# Designing a nanobody against PTS fructose transporter subunit IIB

Target, PTS fructose transporter subunit IIB: MKKIVAICACPMGIAHTYMAADAIEEAANELGYQVKVETQGASGIEDKLSPKDIKEADLIMIASAVKISQSNRLEGYEDKIVKVELKQAINNSLNIIKEHI

Starting nanobody, numbered sequentially along the chain: EVQLVESGGGLVQPGGSLRLSCAASGFTNPAPVEYWVRQAPGKGLEWVATIRPNPSKTYYVDSVKGRFTISRDNAKKSLYLQMNSLRAEDTAVYYCARAEFIPDSGGTFDGWTEYRGQGTLVTVSS

Predicted complex (target, then binder):
Amino acid sequence: MKKIVAICACPMGIAHTYMAADAIEEAANELGYQVKVETQGASGIEDKLSPKDIKEADLIMIASAVKISQSNRLEGYEDKIVKVELKQAINNSLNIIKEHI
Amino acid sequence: EVQLVESGGGLVQPGGSLRLSCAASGFTNPAPVEYWVRQAPGKGLEWVATIRPNPSKTYYVDSVKGRFTISRDNAKKSLYLQMNSLRAEDTAVYYCARAEFIPDSGGTFDGWTEYRGQGTLVTVSS
Repeated sequence: MKKIVAICACPMGIAHTYMAADAIEEAANELGYQVKVETQGASGIEDKLSPKDIKEADLIMIASAVKISQSNRLEGYEDKIVKVELKQAINNSLNIIKEHI
Repeated sequence: EVQLVESGGGLVQPGGSLRLSCAASGFTNPAPVEYWVRQAPGKGLEWVATIRPNPSKTYYVDSVKGRFTISRDNAKKSLYLQMNSLRAEDTAVYYCARAEFIPDSGGTFDGWTEYRGQGTLVTVSS
């Protein structure tokens, strides 16, 4: 089973971060993939990706309007990373995932 | 046509409880991100809690963790905030809010629409 991981972040961290996370999760579930989405919002980092989550991922999506925290975890996995705007993650995650997995 | 209506505010002693309700009507999106914000007298808006379309995923500002619980009843199209162990610093007008993305809209600067009710006053005082 393919696995998608993502990190979502925005400056206010209230609504857009979670809208993007929901869109990514819904798209992955529709495609029958495993998914884990870390959010970096107003309450801090939630559902934090472990080193194992990152290593096992077939796709790493970064949907962020700000510099994400702890980005060094992603060193060495650049060939799996797709950076997208939050608006595109909210609106188009299904197609983005299909194009990169 | 769309409305969010808060209710359940009132005067309560420190240590008491209140349950706020937010009735939604006129919306067509079935699974929004919904949240509560509050405004203390003379202060700016403070985010309090968020519930995602997946209701098992809820988030809280540190000052209310363990005391407040956000929940939603999709059948009644209602959002709730259970507030326990209330403190004087919880005194505020509480607003329920809902964020929806507008895929073809020309334009908000962050690409989404926020709806917010008119608020319900919670006063915590001895």

All structures and binding outcomes here are computer predictions, not measurements.

## CDR2 and the neighboring loops

Problem: In the starting design, the first template, binder Arg52 lies against target Tyr18 and forms salt bridges with Asp22 and Glu25. Binder Trp112 hydrogen-bonds to target His16. What does Arg52→Met/Trp112→Tyr do?

Solution: The variant scores below the template and has no reliable modelled pose. Losing the salt bridges is a plausible cause, though either mutation could contribute.

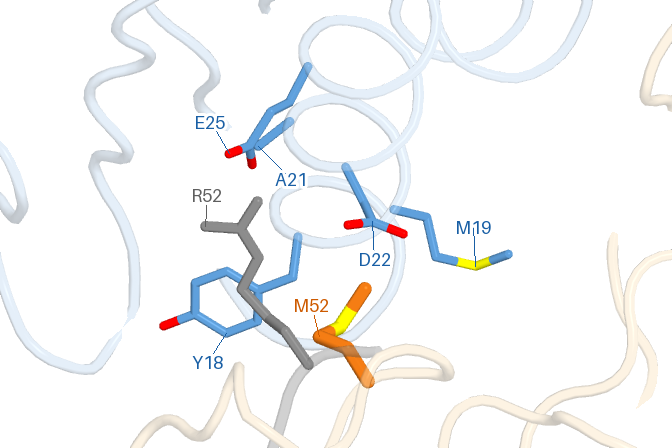
Arg52→Met near target Tyr18, Asp22 and Glu25, with the old side chain gray, the new one orange and target residues blue. The close-ups each come from a single predicted structure, whose polar contacts are dashed; the text goes by what most predictions agree on, which may be fewer bonds.

Problem: Binder Tyr35 rests on target Ile14. How does Tyr35→Met/Arg52→Val fare?

Solution: It is predicted to bind more weakly, and its placement is uncertain. Valine is short and uncharged, so it probably leaves the target's acidic pair without Arg52's compensating charge.

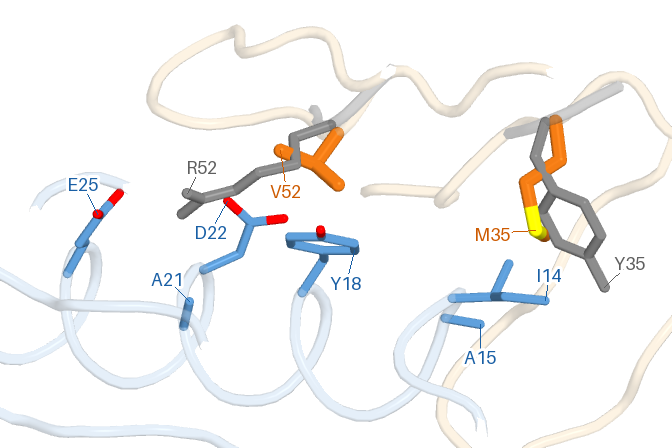
Tyr35→Met/Arg52→Val laid onto the template's pose, beside target Ile14, Asp22 and Glu25.

Problem: Binder Lys57 forms salt bridges with target Glu25 and Asp47. What follows from Tyr35→Ile/Lys57→Phe?

Solution: The pair is predicted to impair binding, and no dependable contacts emerge. Phenylalanine cannot replace lysine's charge, but losing the Tyr35 ring may matter too.

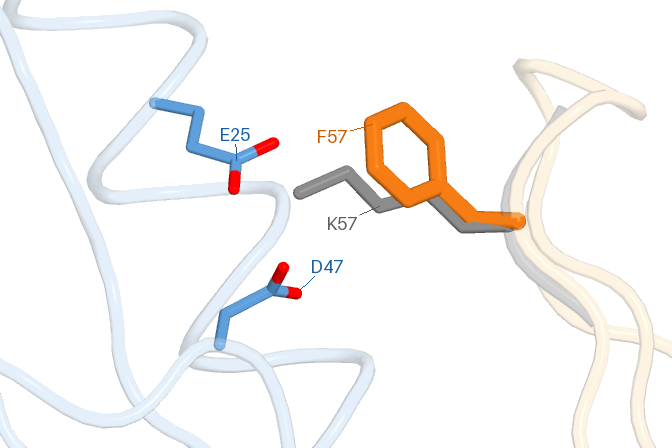
Lys57→Phe laid onto the template's pose, beside target Glu25 and Asp47.

Problem: Binder Phe101 contacts target Met19, Ile90 and Asn91. How does Arg52→Lys/Phe101→Thr compare?

Solution: It ranks lower, with its pose unresolved. Lysine retains the charge but may not reproduce arginine's broad hydrogen-bonding geometry, while threonine offers less nonpolar surface than phenylalanine.

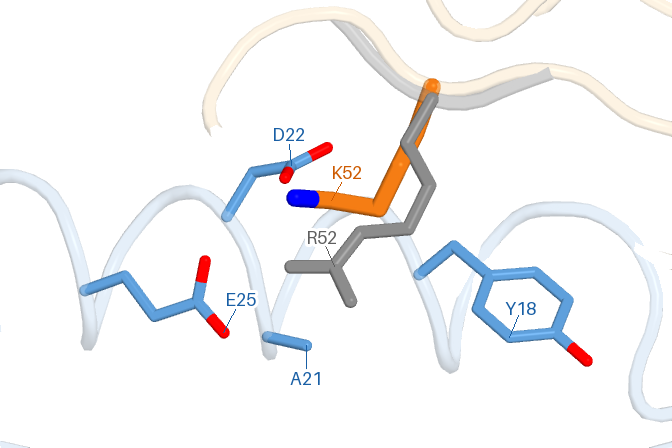
Arg52→Lys laid onto the template's pose, near target Tyr18, Asp22 and Glu25.

Problem: Phe101→Pro/Trp112→Tyr changes the CDR3 rings that meet target Met19, Ile90, Asn91 and His16. What happens?

Solution: The variant ranks about level, and the template stays. Pro101 keeps only target Met19, while Tyr112 touches target Ala15, His16 and Met19 without the earlier hydrogen bond. Gains and losses may cancel.

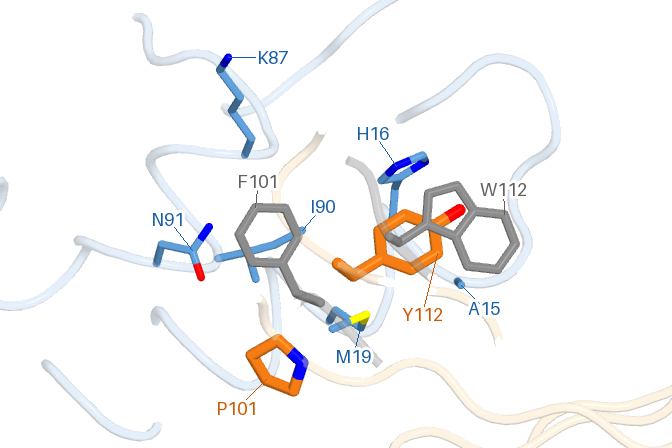
Phe101→Pro/Trp112→Tyr among target Ala15, His16, Met19, Ile90 and Asn91.

Problem: Arg52→Phe/Phe101→Met alters the binder's partners for target Asp22 and Glu25 and for the patch around Ile90. Where does it rank?

Solution: It ranks lower than the template and cannot be placed reliably. A nonpolar ring is probably a poor match for two carboxylates, although Met101 may share the blame.

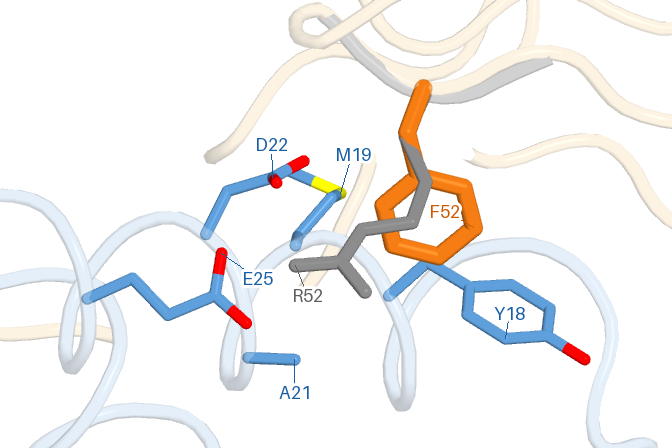
Arg52→Phe laid onto the template's pose, near target Tyr18, Asp22 and Glu25.

## Around target Tyr18 and Glu46

Problem: Binder Tyr59 lies against target Tyr18 and Glu46. What is the effect of Arg52→Phe/Tyr59→Arg?

Solution: These mutations are predicted to weaken binding, leaving the pose in doubt. An arginine at 59 apparently cannot make up for the two original side chains, despite the nearby target glutamate.

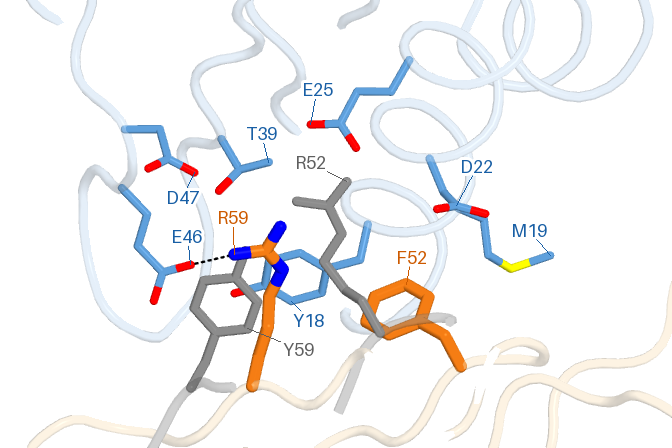
Arg52→Phe/Tyr59→Arg with target Tyr18, Asp22, Glu25 and Glu46.

Problem: Arg52→His/Tyr59→Lys replaces the same two neighbors of target Tyr18. How does it score?

Solution: It scores below the template, with no trustworthy contacts to inspect. Histidine is shorter than arginine and mostly neutral, and lysine lacks a ring, so both charge pairing and packing may suffer.

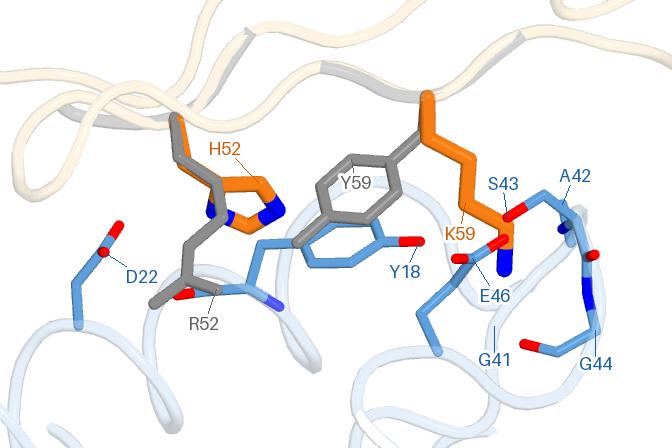
Arg52→His/Tyr59→Lys laid onto the template's pose, near target Tyr18, Asp22 and Glu46.

Problem: Binder Asp110 has no consistent target partner, whereas Tyr59 meets target Tyr18 and Glu46. What does Tyr59→Asn/Asp110→Glu do?

Solution: The variant is predicted to bind more weakly. Its pose is unsettled, but lost aromatic packing at 59 seems a likelier cause than the conservative mutation at 110.

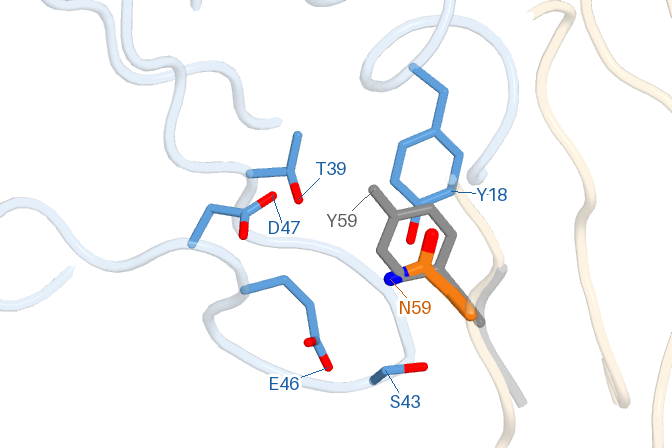
Tyr59→Asn near target Tyr18, Glu46 and Asp47.

## Along the target helix from His16 to Glu26

Problem: Binder Pro53 touches target Asp22, and binder Pro103 makes no lasting contact. How does Pro53→Lys/Pro103→Glu fare?

Solution: It ranks far higher and becomes the template. Lys53 makes a backbone hydrogen bond to target Asp22 and a salt bridge with Glu26, while binder Glu103 finds no regular partner. Binder Tyr35 and Phe101 lose their packing against target Ile14 and Asn91, respectively. Engaging another acid on the helix probably explains the gain, though neither mutation is tested alone.

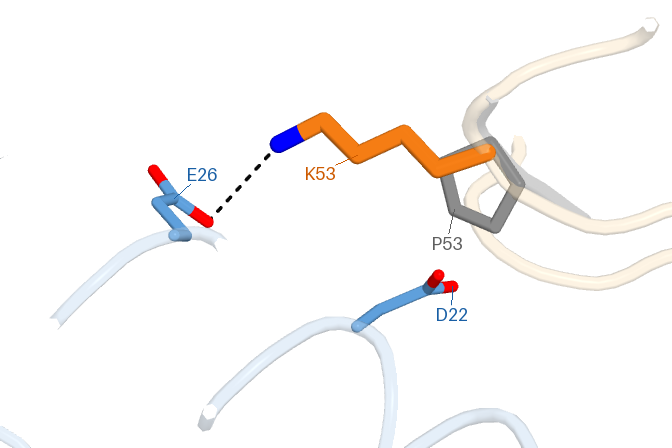
Pro53→Lys beside target Asp22 and Glu26.

Problem: In this template, binder Val33 contacts target Tyr18 and Met19, and Arg52 adds target Ala21 to its earlier partners. What follows from Val33→Tyr/Arg52→Asp?

Solution: The variant scores far below the template and has no credible pose. Asp52 would likely repel target Asp22 and Glu25, and tyrosine may be too bulky for the space valine fills.

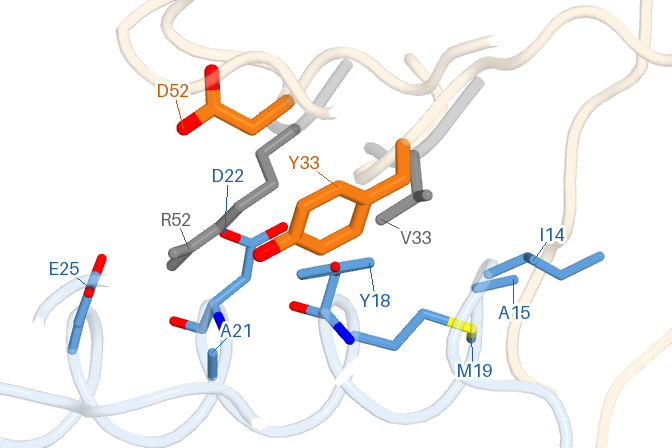
Val33→Tyr/Arg52→Asp laid onto the template's pose, near target Tyr18, Met19, Asp22 and Glu25.

Problem: Binder Tyr35 now only grazes target Ile14 and Ala15, while binder Ala99 meets target Met19. What does Tyr35→Asp/Ala99→Leu do?

Solution: It is predicted to impair binding severely. Leu99 reaches target Ala15, His16 and Met19, and Asp35 remains marginal, but binder Thr50 loses a hydrogen bond to the backbone of target Ile14. Leucine may push the surfaces out of register, or aspartate may be costly beside nonpolar residues.

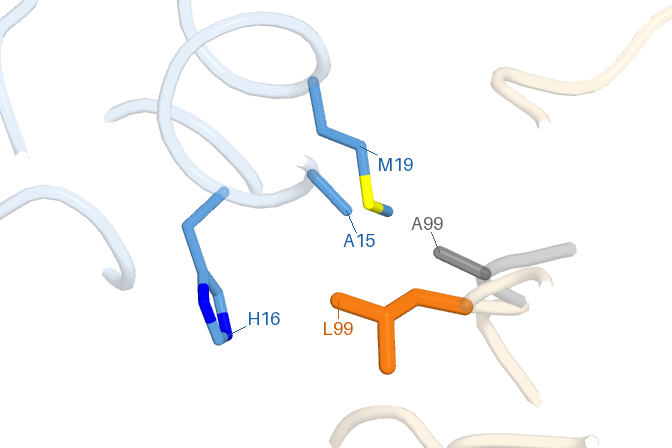
Ala99→Leu with target Ala15, His16 and Met19.

Problem: Tyr59→Leu/Ala99→Leu changes the binder's contacts with target Tyr18, Glu46 and Met19. How does it compare?

Solution: It ranks far lower, and its position on the target is unclear. Leucine may be an inadequate substitute for the flat ring at 59, too large at 99, or both.

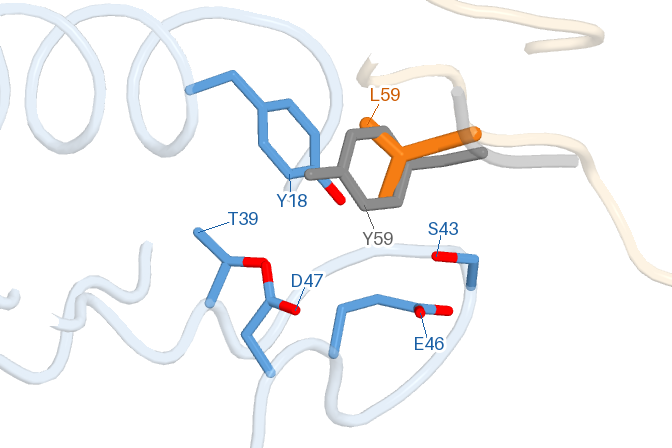
Tyr59→Leu near target Tyr18, Ser43 and Glu46.

Problem: Binder Glu114 brushes target His16, and Arg52 still pairs with target Asp22 and Glu25. What is the effect of Arg52→His/Glu114→Ile?

Solution: The variant is predicted to bind much more weakly. Without a dependable pose the cause is uncertain, but removing the salt bridges probably costs more than altering a glancing contact.

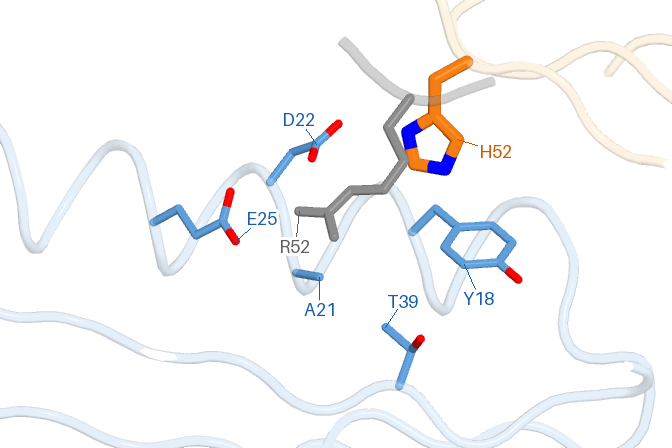
Arg52→His near target Tyr18, Ala21, Asp22 and Glu25.

## CDR3 and CDR1 around target Met19

Problem: Binder Trp112 rests against target His16, and binder Thr108 has no persistent contact. Where does Thr108→Tyr/Trp112→Phe rank?

Solution: It ranks higher and is carried forward as the template. Phe112 contacts target His16, Met19, Lys87 and Ile90, while Tyr108 has no stable partner. Binder Phe101 gives up target Met19 and regains Asn91. The smaller ring at 112 may fit better between these helical segments, although an indirect effect of Tyr108 is possible.

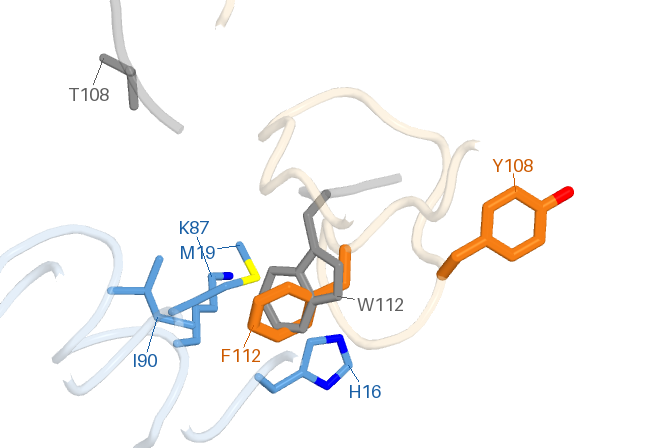
Thr108→Tyr/Trp112→Phe with target His16, Met19, Lys87 and Ile90.

Problem: Binder Val33 now sits against target Ala15, Tyr18 and Met19, and Arg52 retains its salt bridges. What happens with Val33→Gly/Arg52→Leu?

Solution: The pair is predicted to weaken binding greatly. The pose shifts, with Gly33 skimming target Met19 and Leu52 touching Met19 and Asp22 without salt bridges. Binder Pro32 and Tyr35 gain contacts, but Trp47 loses target Ala42, and Thr50 loses target Ile14 and Tyr18. The original side chains probably help hold the binder in register.

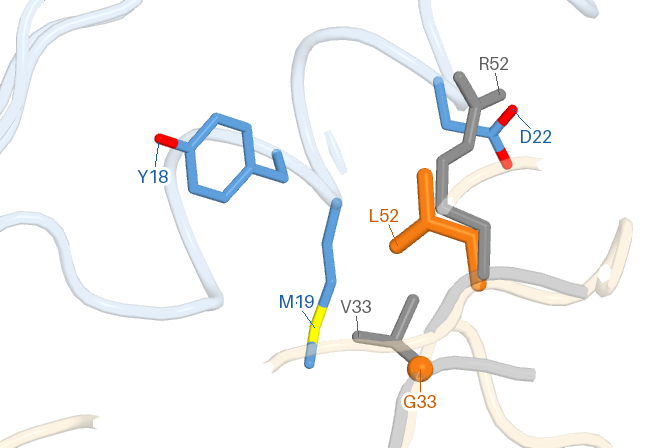
Val33→Gly/Arg52→Leu near target Tyr18, Met19 and Asp22, with the template laid onto the variant's pose.

Problem: Binder Ala99 lightly contacts target Ala15 and Met19, both also partners of Val33. How does Val33→Leu/Ala99→Val score?

Solution: It scores below the template. Leu33 meets target Ile14, Ala15 and Tyr18, and Val99 meets target Met19. Binder Trp47, Phe101 and Tyr108 gain contacts, but Thr50 and Lys53 lose their hydrogen bonds to target Ile14 and Asp22. The added bulk seems to buy packing at the expense of polar geometry.

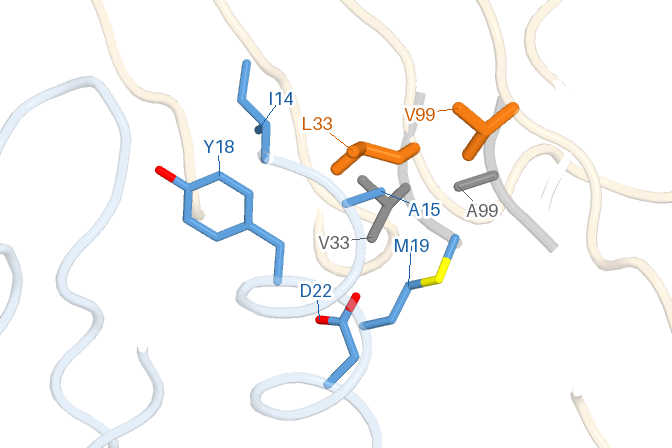
Val33→Leu/Ala99→Val among target Ile14, Ala15, Tyr18 and Met19.

Problem: Binder Pro32 has no regular target contact, unlike its neighbor Val33. What does Pro32→Tyr/Val33→Leu do?

Solution: The variant ranks far lower. Tyr32 hardly reaches target Met19 and Asp22, while Leu33 adds target Ile14 to valine's partners. Binder Tyr35 loses target Ala15, and the Thr50 hydrogen bond disappears again. Leucine may crowd the site, and removing proline may loosen CDR1.

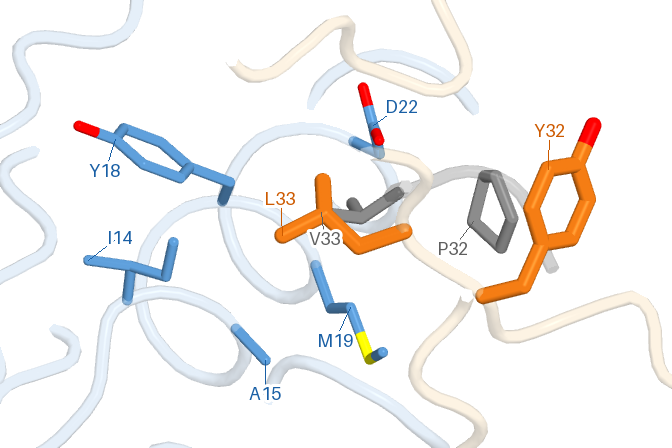
Pro32→Tyr/Val33→Leu among target Ile14, Ala15, Tyr18, Met19 and Asp22.

## The whole interface

The best design carries Pro53→Lys/Pro103→Glu/Thr108→Tyr/Trp112→Phe. It ranks far higher than the start, and its interface is modelled with confidence.

Final nanobody: EVQLVESGGGLVQPGGSLRLSCAASGFTNPAPVEYWVRQAPGKGLEWVATIRKNPSKTYYVDSVKGRFTISRDNAKKSLYLQMNSLRAEDTAVYYCARAEFIEDSGGYFDGFTEYRGQGTLVTVSS

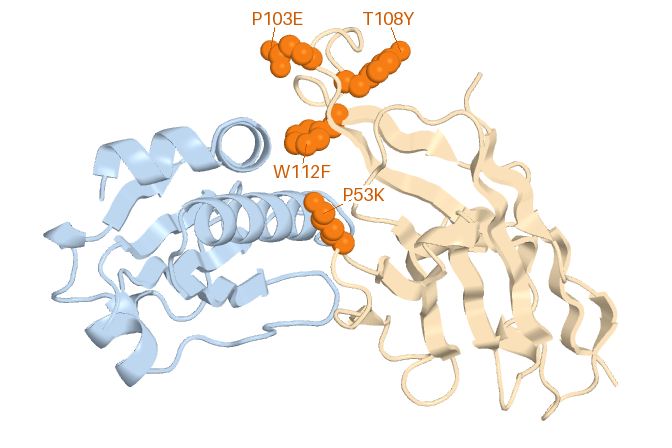
The final complex, with the target pale blue, the binder pale orange and side chains that differ from the start as orange spheres.

The predictions favor a positively charged CDR2 facing the target's acids: Arg52 for target Asp22 and Glu25, Lys53 for target Glu26, and Lys57 for target Asp47. Every variant replacing Arg52 ranks lower, even with lysine, though each also carries a second mutation. In CDR3 the charges are reversed, with binder Asp110 pairing with target Lys87.

They also favor aromatic packing: Trp47 against target Ile14 and Ala42, Tyr59 against target Tyr18 and Glu46, and Phe101 and Phe112 across target His16, Met19, Lys87, Ile90 and Asn91. Near target Ala15 and Met19, compact Val33 and Ala99 appear to suit the space while letting Thr50 hydrogen-bond to the target's Ile14 backbone.

As far as paired mutations can show, the changes to avoid are removing CDR2's positive charges, giving up the ring at 35 or 59, and enlarging 33 or 99. Variants that add contacts while losing the Thr50 hydrogen bond are consistently predicted to bind more weakly.